# Mutating an antibody Fv against elongation factor 1-beta

The starting design is an antibody Fv, a pair of heavy-chain and light-chain variable domains, modelled against strands and loops of elongation factor 1-beta. All structures here come from a model, and the effects on binding are predictions from scoring those interfaces, not measurements.

Target sequence: MGEVAVQYKIMPDPDIEVNVDDLMNLLQNLDESLGKVHNVEKKPLAFGLMFIELHAVIEDAEGLIDKFEAEMSSIEGVGEIEVLGMGRLL

Starting design: VH: QVQLVQSGAEVKKPGASVKVSCKASGYFSKWDFIHWVRQAPGQGLEWMGYIYVRRGTAKYNEKFRGKATMTSDTSASTAYMELSSLRSDDTAVYYCARTKLSDMSMQYWGQGTTVTVSS VL: DIVMTQSPSTLSASVGDRVTITCKASQDILYFLAWYQQKPGKAPKLLISDADTLQSGVPSRFSGSGSGTEFTLTISSLQPDDFATYFCQQYENLPLTFGQGTKLEIK

This is the structural model for those sequences.
């Protein structure tokens, strides 16, 4: 049973007034049982918005990537989540 | 392939209002923005605003605040723009265009709706 | 509002020519710049997004470059189908704004 490194593009919901730094902190502090967040970085998106680039390591087991993504989506102010890249670590 | 189909040409008198529709051939995505862009005869392109389909909320170019009202009906995959208190200088072609949160460029455009305001 | 200024306003050229259209932004827009082609009676067509990303189905003779405040659209060998009006547009911040357009005509 190995691990998968996943790179995410996390776009804030444009209609929710949210501080991107606060979202970054919430994402950094997600429950590590689903996946470990290694790096969180804000970057320009468009329309005066920012997005968050997030690197996570998730156990390579059925449904865990989906659960991790659902956990991120449940945070108020998180909009669309896009997978930028994925790779096995073992 | 996404298509945007707009309602037909309109001829109006000054003081009237007009409502232009923009129907998507597929479902609106949760993260879609429908923009409205006008082009007066012989002139350039002017962004009027957008509607964010997920919440039905609009943001307007301040120049058109009070002139334009943008709405959507997600069950019909249709966005609308109503222009009020029409004047002759509102004569233009009105385009809708689609962007989404993960791709902010206007790749998809409606065919345009000509609105003519004359006495 | 971010003002987008195109030059030239009109460009006369012959088939086979290399043409360049310039777009200047009144403030830094990073790379959030699109180029559109428009023919009479038709909707604009997206050619290039993010300053230099060629859209699917757009001929490779079109290219874009630049960042910050100064951007260019280049057509390396002009074809008959390329005579049209070209607009730049910034989408870094609201309101979204277009350049005034460049009409490319047969010389």
């Amino acid at each position: 049973m190995g691990e998968v490194a996943v790179q995410y593009k996390i776009m804030p919901d444009p209609d929710i007034e949210v501080n991107v730094d606060d979202l970054m902190n919430l994402l950094q502090n997600l429950d590590e049982s689903l996946g470990k967040v290694h790096n969180v970085e804000k970057k320009p998106l468009a329309f005066g918005l920012m997005f968050i680039e997030l690197h996570a390591v998730i156990e390579d087991a059925e449904g865990l990537i989906d659960k991790f993504e659902a956990e991120m989506s449940s945070i108020e102010g998180v909009g669309e989540i896009e997978v930028l890249g994925m790779g096995r670590l073992l | 392939q996404v298509q945007l189909v707009q309602s037909g040409a309109e001829v109006k008198k000054p003081g009237a209002s007009v409502k232009v529709s923009c129907k998507a051939s597929g479902y609106f995505s949760k993260w879609d923005f429908i923009h409205w862009v006008r082009q007066a005869p012989g002139q350039g392109l002017e962004w009027m605003g957008y509607i964010y389909v997920r919440r039905g909320t609009a943001k307007y170019n301040e120049k058109f605040r009070g002139k334009a009202t943008m709405t959507s009906d997600t069950s019909a995959s249709t966005a609308y723009m109503e222009l009020s208190s029409l004047r002759s200088d509102d004569t233009a072609v009105y385009y809708c265009a689609r962007t989404k949160l993960s791709d902010m460029s206007m790749q998809y455009w409606g065919q345009g709706t000509t609105v003519t305001v004359s006495s | 509002d971010i003002v987008m200024t195109q030059s030239p306003s009109t460009l006369s050229a012959s088939v086979g020519d290399r043409v360049t259209i310039t777009c200047k932004a009144s403030q830094d827009i990073l790379y959030f710049l699109a180029w559109y082609q428009q023919k009479p009676g038709k909707a604009p067509k997206l050619l290039i997004s993010d300053a230099d990303t060629l859209q699917s189905g757009v001929p490779s003779r079109f290219s874009g470059s630049g960042s910050g405040t100064e951007f260019t659209l280049t057509i390396s060998s002009l074809q008959p189908d390329d005579f049209a009006t070209y607009f730049c547009q910034q989408y870094e911040n609201l309101p979204l704004t277009f350049g005034q357009g460049t009409k490319l005509e047969i010389k």

Residues are numbered sequentially along each chain, without an antibody numbering scheme.

The design closes around target F47, a loop residue touched by heavy-chain F33, H35, Y50 and M104 and by light-chain Y91, L94 and L96. The backbone of light-chain Y91 and E92 hydrogen bonds to the backbone of this loop. Heavy-chain CDR-H2 meets the acidic loop containing target D13 and D15, while heavy-chain W31 rests against target G79 and E80.

## Heavy-chain K100R and light-chain F32I

Heavy-chain K100R with light-chain F32I improves predicted binding. The arginine only grazes target E80. The isoleucine touches target A46, where phenylalanine covered P44 through A46. New hydrogen bonds link heavy-chain S102 to target K9 and light-chain Y31 to the backbone of target P44, so the benefit may be indirect. This mutant becomes the parent sequence, the best design so far and the base for further mutations.

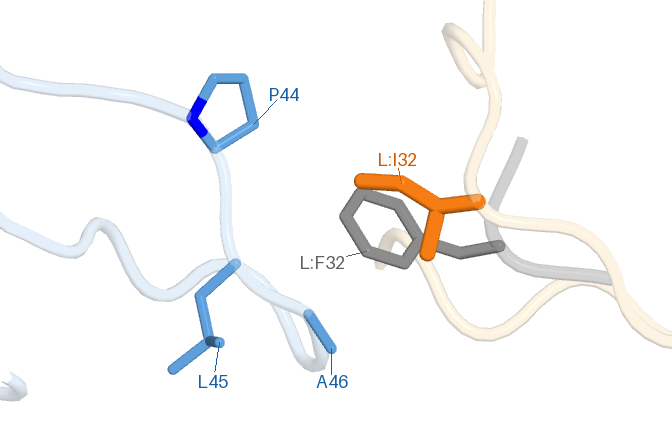
Light-chain F32I near target P44, L45 and A46, with the old side chain gray, the new one orange and target residues blue. In every panel, a dashed line is a polar contact in that particular model; the discussion ignores those that don't recur across predictions.

## Heavy-chain W31Y and light-chain N93L

With heavy-chain W31Y and light-chain N93L, predicted binding is essentially unchanged. Tyrosine lies against target G79 and E80 as tryptophan does, and leucine, like asparagine, hardly reaches target F47 and G48. Heavy-chain S102 loses a hydrogen bond and light-chain I32 leaves target A46, at no evident net cost. The parent sequence stays.

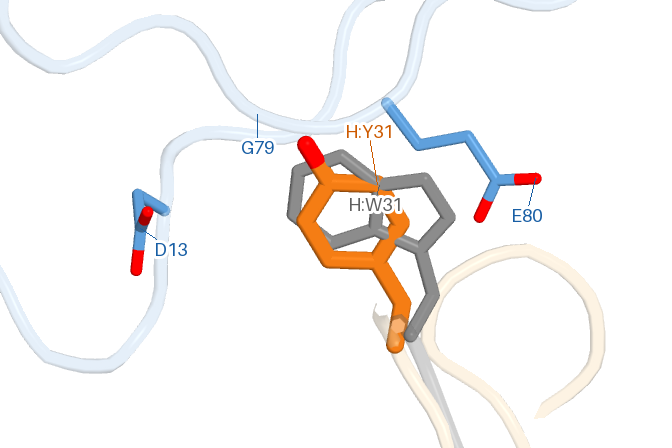
Heavy-chain W31Y beside target D13, G79 and E80.

## Heavy-chain S102R and light-chain Y91L

Pairing heavy-chain S102R with light-chain Y91L leaves predicted binding about the same. Arginine forms a salt bridge with target E80 but gives up serine's contacts with target K9 and M11. Leucine keeps the packing and backbone bond to target F47 while losing target A46. Gains and losses may cancel, and neither mutation is kept.

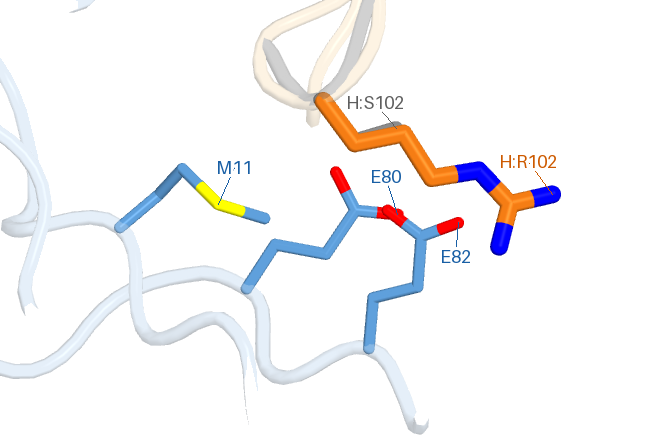
Heavy-chain S102R with target M11, E80 and E82.

## Heavy-chain W31H and light-chain I32K

Heavy-chain W31H plus light-chain I32K greatly reduces predicted binding. The original residues touch target G79, E80 and A46, but the mutant cannot be placed reliably, so its contacts are unknown. A charged lysine may be poorly suited to the nonpolar surface around target A46, though its effect is not isolated.

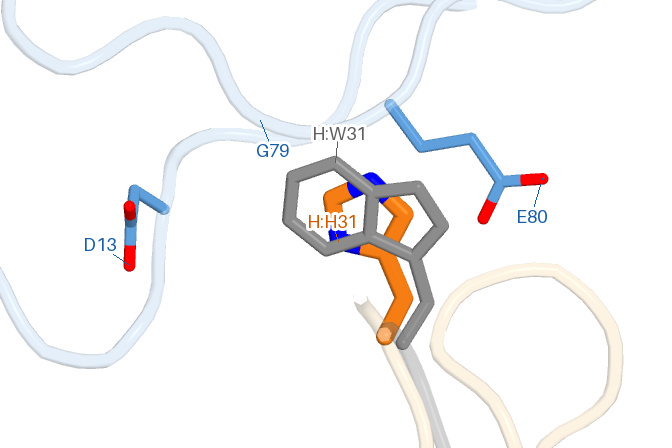
Heavy-chain W31H near target D13, G79 and E80.

## Heavy-chain W31Y and M104Y

The heavy-chain W31Y and M104Y mutant has reduced predicted binding. Both tyrosines retain their predecessors' partners: target G79 and E80 for the first, and target L45, A46 and F47 for the second. Heavy-chain L101 even adds packing against target G79, so the contacts do not explain the decline.

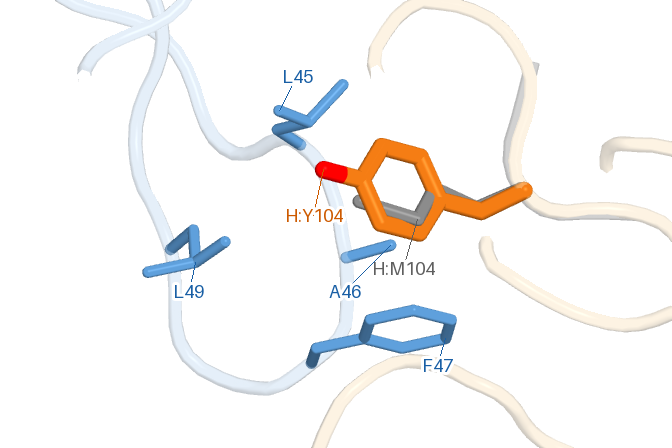
Heavy-chain M104Y alongside target L45, A46, F47 and L49.

## Heavy-chain F33Q and M104R, light-chain Y91V

When heavy-chain F33Q and M104R join light-chain Y91V, predicted binding is sharply reduced. All three original side chains help enclose target F47, and no dependable arrangement emerges for the mutant. Removing two aromatic rings and introducing a charge plausibly disrupts that hydrophobic pocket. The parent sequence still carries only the first pair of mutations.

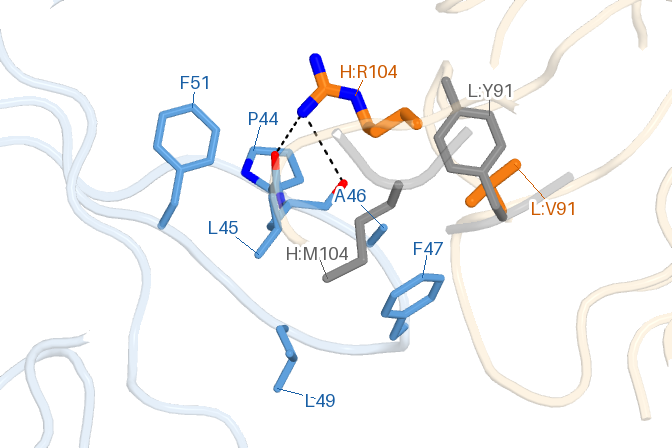
Heavy-chain M104R and light-chain Y91V with target P44 through F47, L49 and F51.

## Heavy-chain W31H and light-chain E92Y

Combining heavy-chain W31H with light-chain E92Y improves predicted binding. Histidine keeps the packing against target G79 and E80 and adds a hydrogen bond to the G79 backbone. Tyrosine preserves the backbone bonds to target F47 and G48 while removing a negative charge, which may suit this acidic target. Heavy-chain T99 now reaches target F47, although heavy-chain S102 loses its hydrogen bonds. Both mutations enter the parent sequence. Histidine is therefore tolerated, which points toward light-chain I32K as the problem in its earlier pairing.

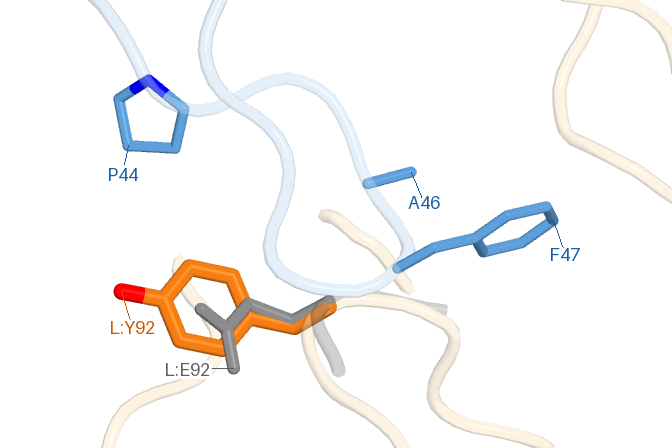
Light-chain E92Y beside target P44, A46 and F47.

## Heavy-chain Y50I and M104L

Heavy-chain Y50I and M104L together reduce predicted binding. Isoleucine still meets target F47, and leucine still spans target L45 through F47. The cost may lie elsewhere: heavy-chain F33 loses target F47, heavy-chain R54 loses its salt bridge to target D13, and heavy-chain H31 loses its hydrogen bond to target G79.

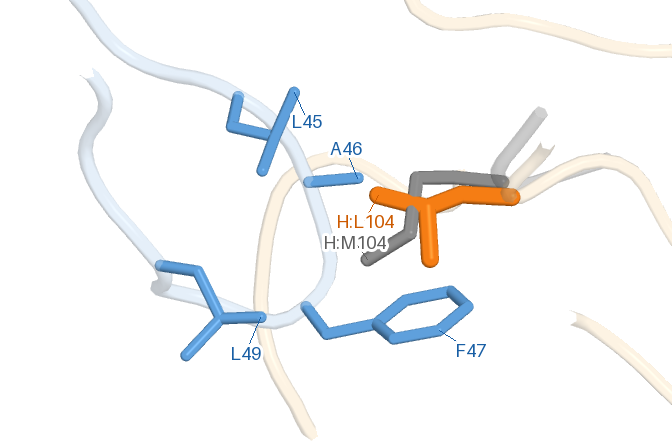
Heavy-chain M104L near target L45, A46, F47 and L49.

## Heavy-chain M104L, light-chain I32F and Y92F

With heavy-chain M104L and light-chain I32F and Y92F, predicted binding is reduced. Light-chain F32 restores packing along target P44 through A46, which isoleucine now only skims, and the other two positions keep their contacts. Heavy-chain T99 loses target F47, a possible contributor. More contact at one position does not guarantee a better design, and the parent sequence stands.

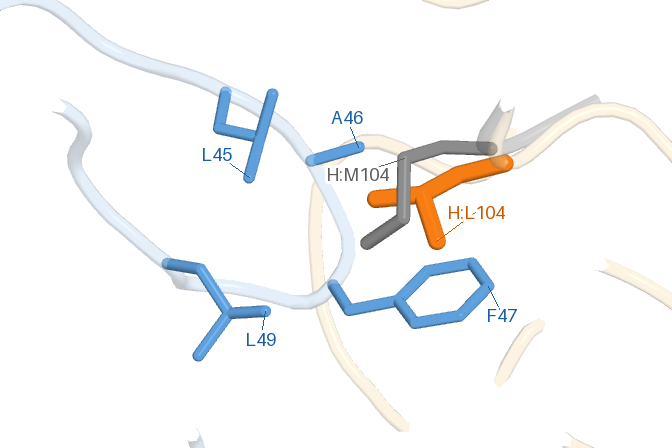
Heavy-chain M104L with target L45, A46, F47 and L49.

## Heavy-chain M104P and Q107G

Introducing heavy-chain M104P and Q107G improves predicted binding. Proline keeps target A46 and F47 but releases L45, while neither glutamine nor glycine makes a stable contact. Heavy-chain L101 gains target L45, F47 and L49. Proline restricts a backbone and glycine loosens it, so together they may reshape CDR-H3 to seat that leucine on the hydrophobic patch. Both are carried forward, despite lost contacts from heavy-chain H31 to target G79 and heavy-chain R55 to target D13.

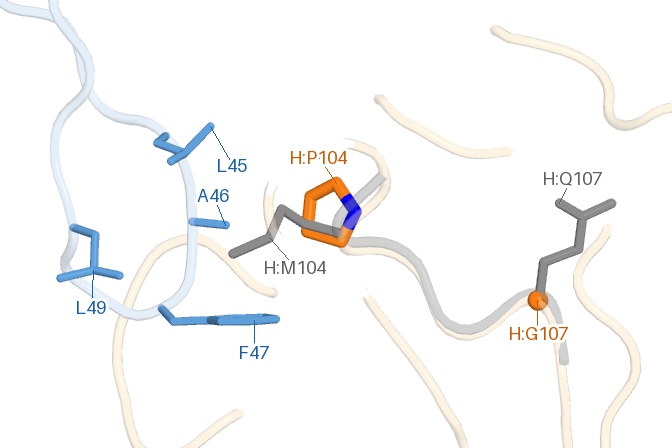
Heavy-chain M104P and Q107G with target L45, A46, F47 and L49.

## Heavy-chain T99N and L101I, light-chain Y92N

For heavy-chain T99N and L101I with light-chain Y92N, predicted binding is greatly reduced. Heavy-chain N99 scarcely reaches target F47, and the isoleucine trades target P14 and L49 for M11. Light-chain N92 keeps its backbone bonds but lacks the packing that tyrosine now makes against target P44. Thinner nonpolar coverage is a likely cause.

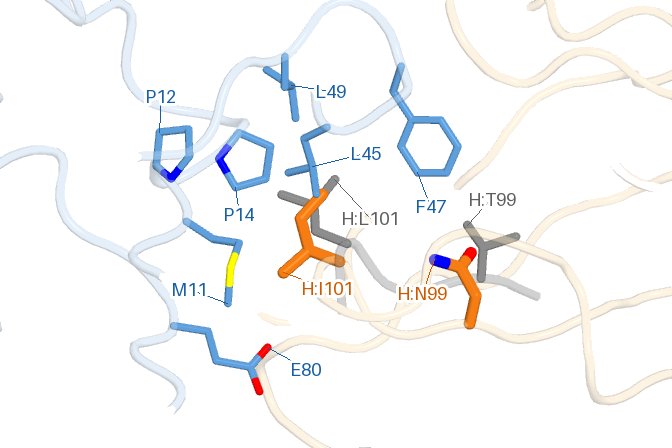
Heavy-chain L101I and T99N among target M11, P14, L45, F47 and L49.

## Light-chain I32T, Y91F and Y92Q

The light-chain mutations I32T, Y91F and Y92Q reduce predicted binding. Threonine and glutamine both lose packing against target P44, and phenylalanine loses it against target F47. The backbone hydrogen bonds survive, suggesting that side-chain packing matters alongside them.

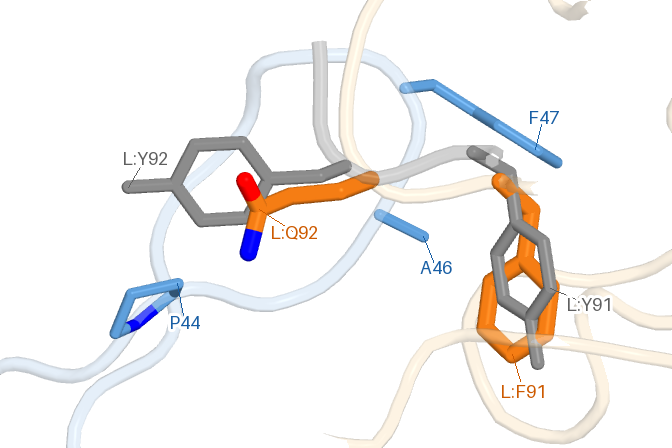
Light-chain Y92Q and Y91F beside target P44, A46 and F47.

## Heavy-chain H31K and T99I

Heavy-chain H31K combined with T99I strongly reduces predicted binding. In the parent sequence, histidine rests on target E80 and threonine on target F47. Lysine near an acid and isoleucine near a ring sound reasonable, but the modelled complex is too uncertain to show why the pair fares poorly.

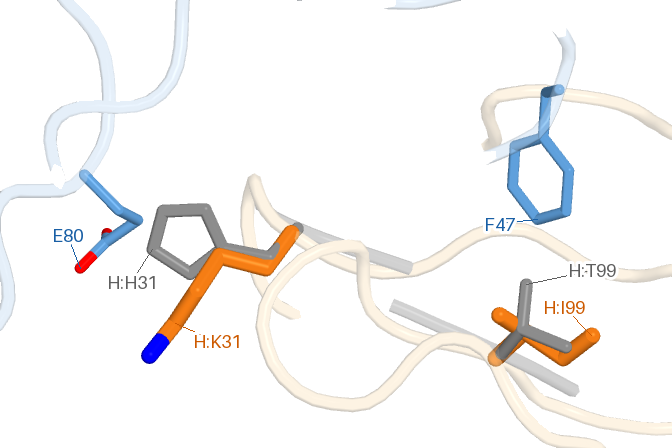
Heavy-chain H31K and T99I with target F47 and E80.

## Heavy-chain H31R and light-chain I32W

With heavy-chain H31R and light-chain I32W, predicted binding is reduced by a wide margin. Arginine adds a salt bridge to target E80, and tryptophan exchanges target P44 for packing and a hydrogen bond at L45. Meanwhile heavy-chain R55 loses its salt bridge to target D15, and heavy-chain S102 leaves target M11. The bulkier side chains may win local contacts at the expense of overall fit. The parent sequence is retained.

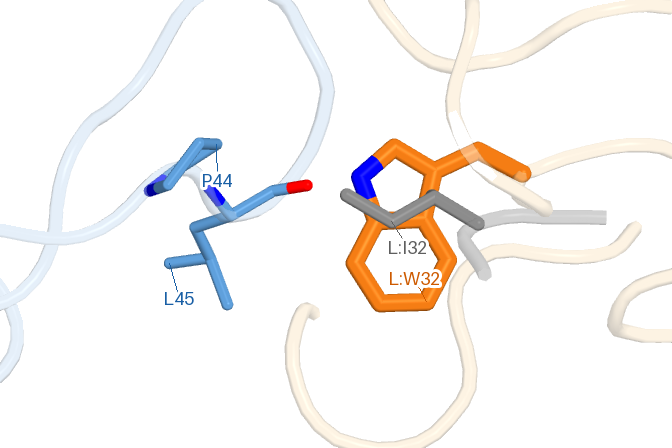
Light-chain I32W near target P44 and L45.

## Heavy-chain H31N and V53T, light-chain L30D

Heavy-chain H31N and V53T with light-chain L30D improve predicted binding. Asparagine keeps the packing against target E80 and adds a hydrogen bond, as its amide can donate to a carboxylate. Threonine, like valine, has no lasting target contact, and aspartate largely gives up leucine's contact with target P44. Heavy-chain R55 regains its salt bridge to target D13 and heavy-chain T57 packs against target D15, while heavy-chain T99 loses target F47. A better fit to the acidic residues may explain the gain, and all three mutations are kept.

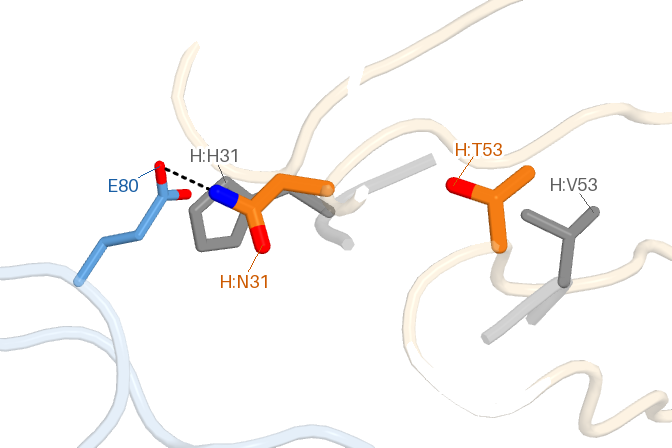
Heavy-chain H31N and V53T with target E80.

## The final design and what the target favors

This last mutant is the best overall, with predicted binding greatly improved over the start and a confidently modelled interface. It carries heavy-chain W31N, V53T, K100R, M104P and Q107G, and light-chain L30D, F32I and E92Y. These arrive in groups, so none earns sole credit.

Final sequence: VH: QVQLVQSGAEVKKPGASVKVSCKASGYFSKNDFIHWVRQAPGQGLEWMGYIYTRRGTAKYNEKFRGKATMTSDTSASTAYMELSSLRSDDTAVYYCARTRLSDPSMGYWGQGTTVTVSS VL: DIVMTQSPSTLSASVGDRVTITCKASQDIDYILAWYQQKPGKAPKLLISDADTLQSGVPSRFSGSGSGTEFTLTISSLQPDDFATYFCQQYYNLPLTFGQGTKLEIK

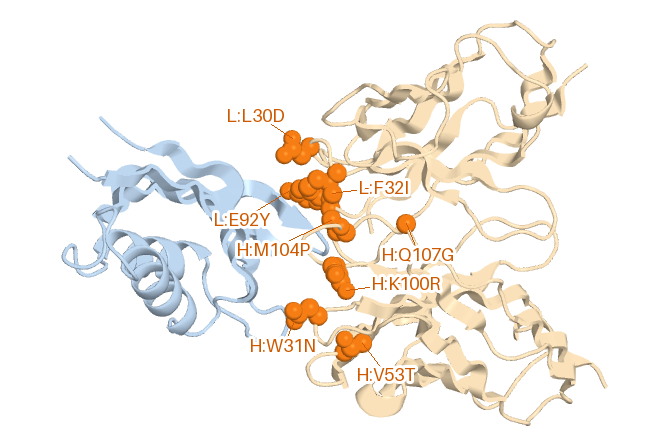
The final complex, with the target pale blue, the binder pale orange and side chains that differ from the start as orange spheres.

The predictions favor a largely aromatic and aliphatic pocket around target F47, formed by heavy-chain F33, H35, Y50, L101 and P104 and light-chain Y91, L94 and L96. Light-chain positions 91 and 92 supply backbone hydrogen bonds, while light-chain I32 and Y92 cover target P44. For the acidic surface, they favor heavy-chain R55 bridging target D13 and D15, heavy-chain T57 bonding to target D15, and a compact hydrogen-bond donor at heavy-chain 31 beside target E80.

They disfavor combinations that put charged or amide side chains into the pocket, strip packing from light-chain 91 and 92, or place lysine or tryptophan at light-chain 32. The same holds for mutants with leucine or tyrosine at heavy-chain 104, and for those with lysine or arginine at heavy-chain 31, however inviting a salt bridge to target E80 looks.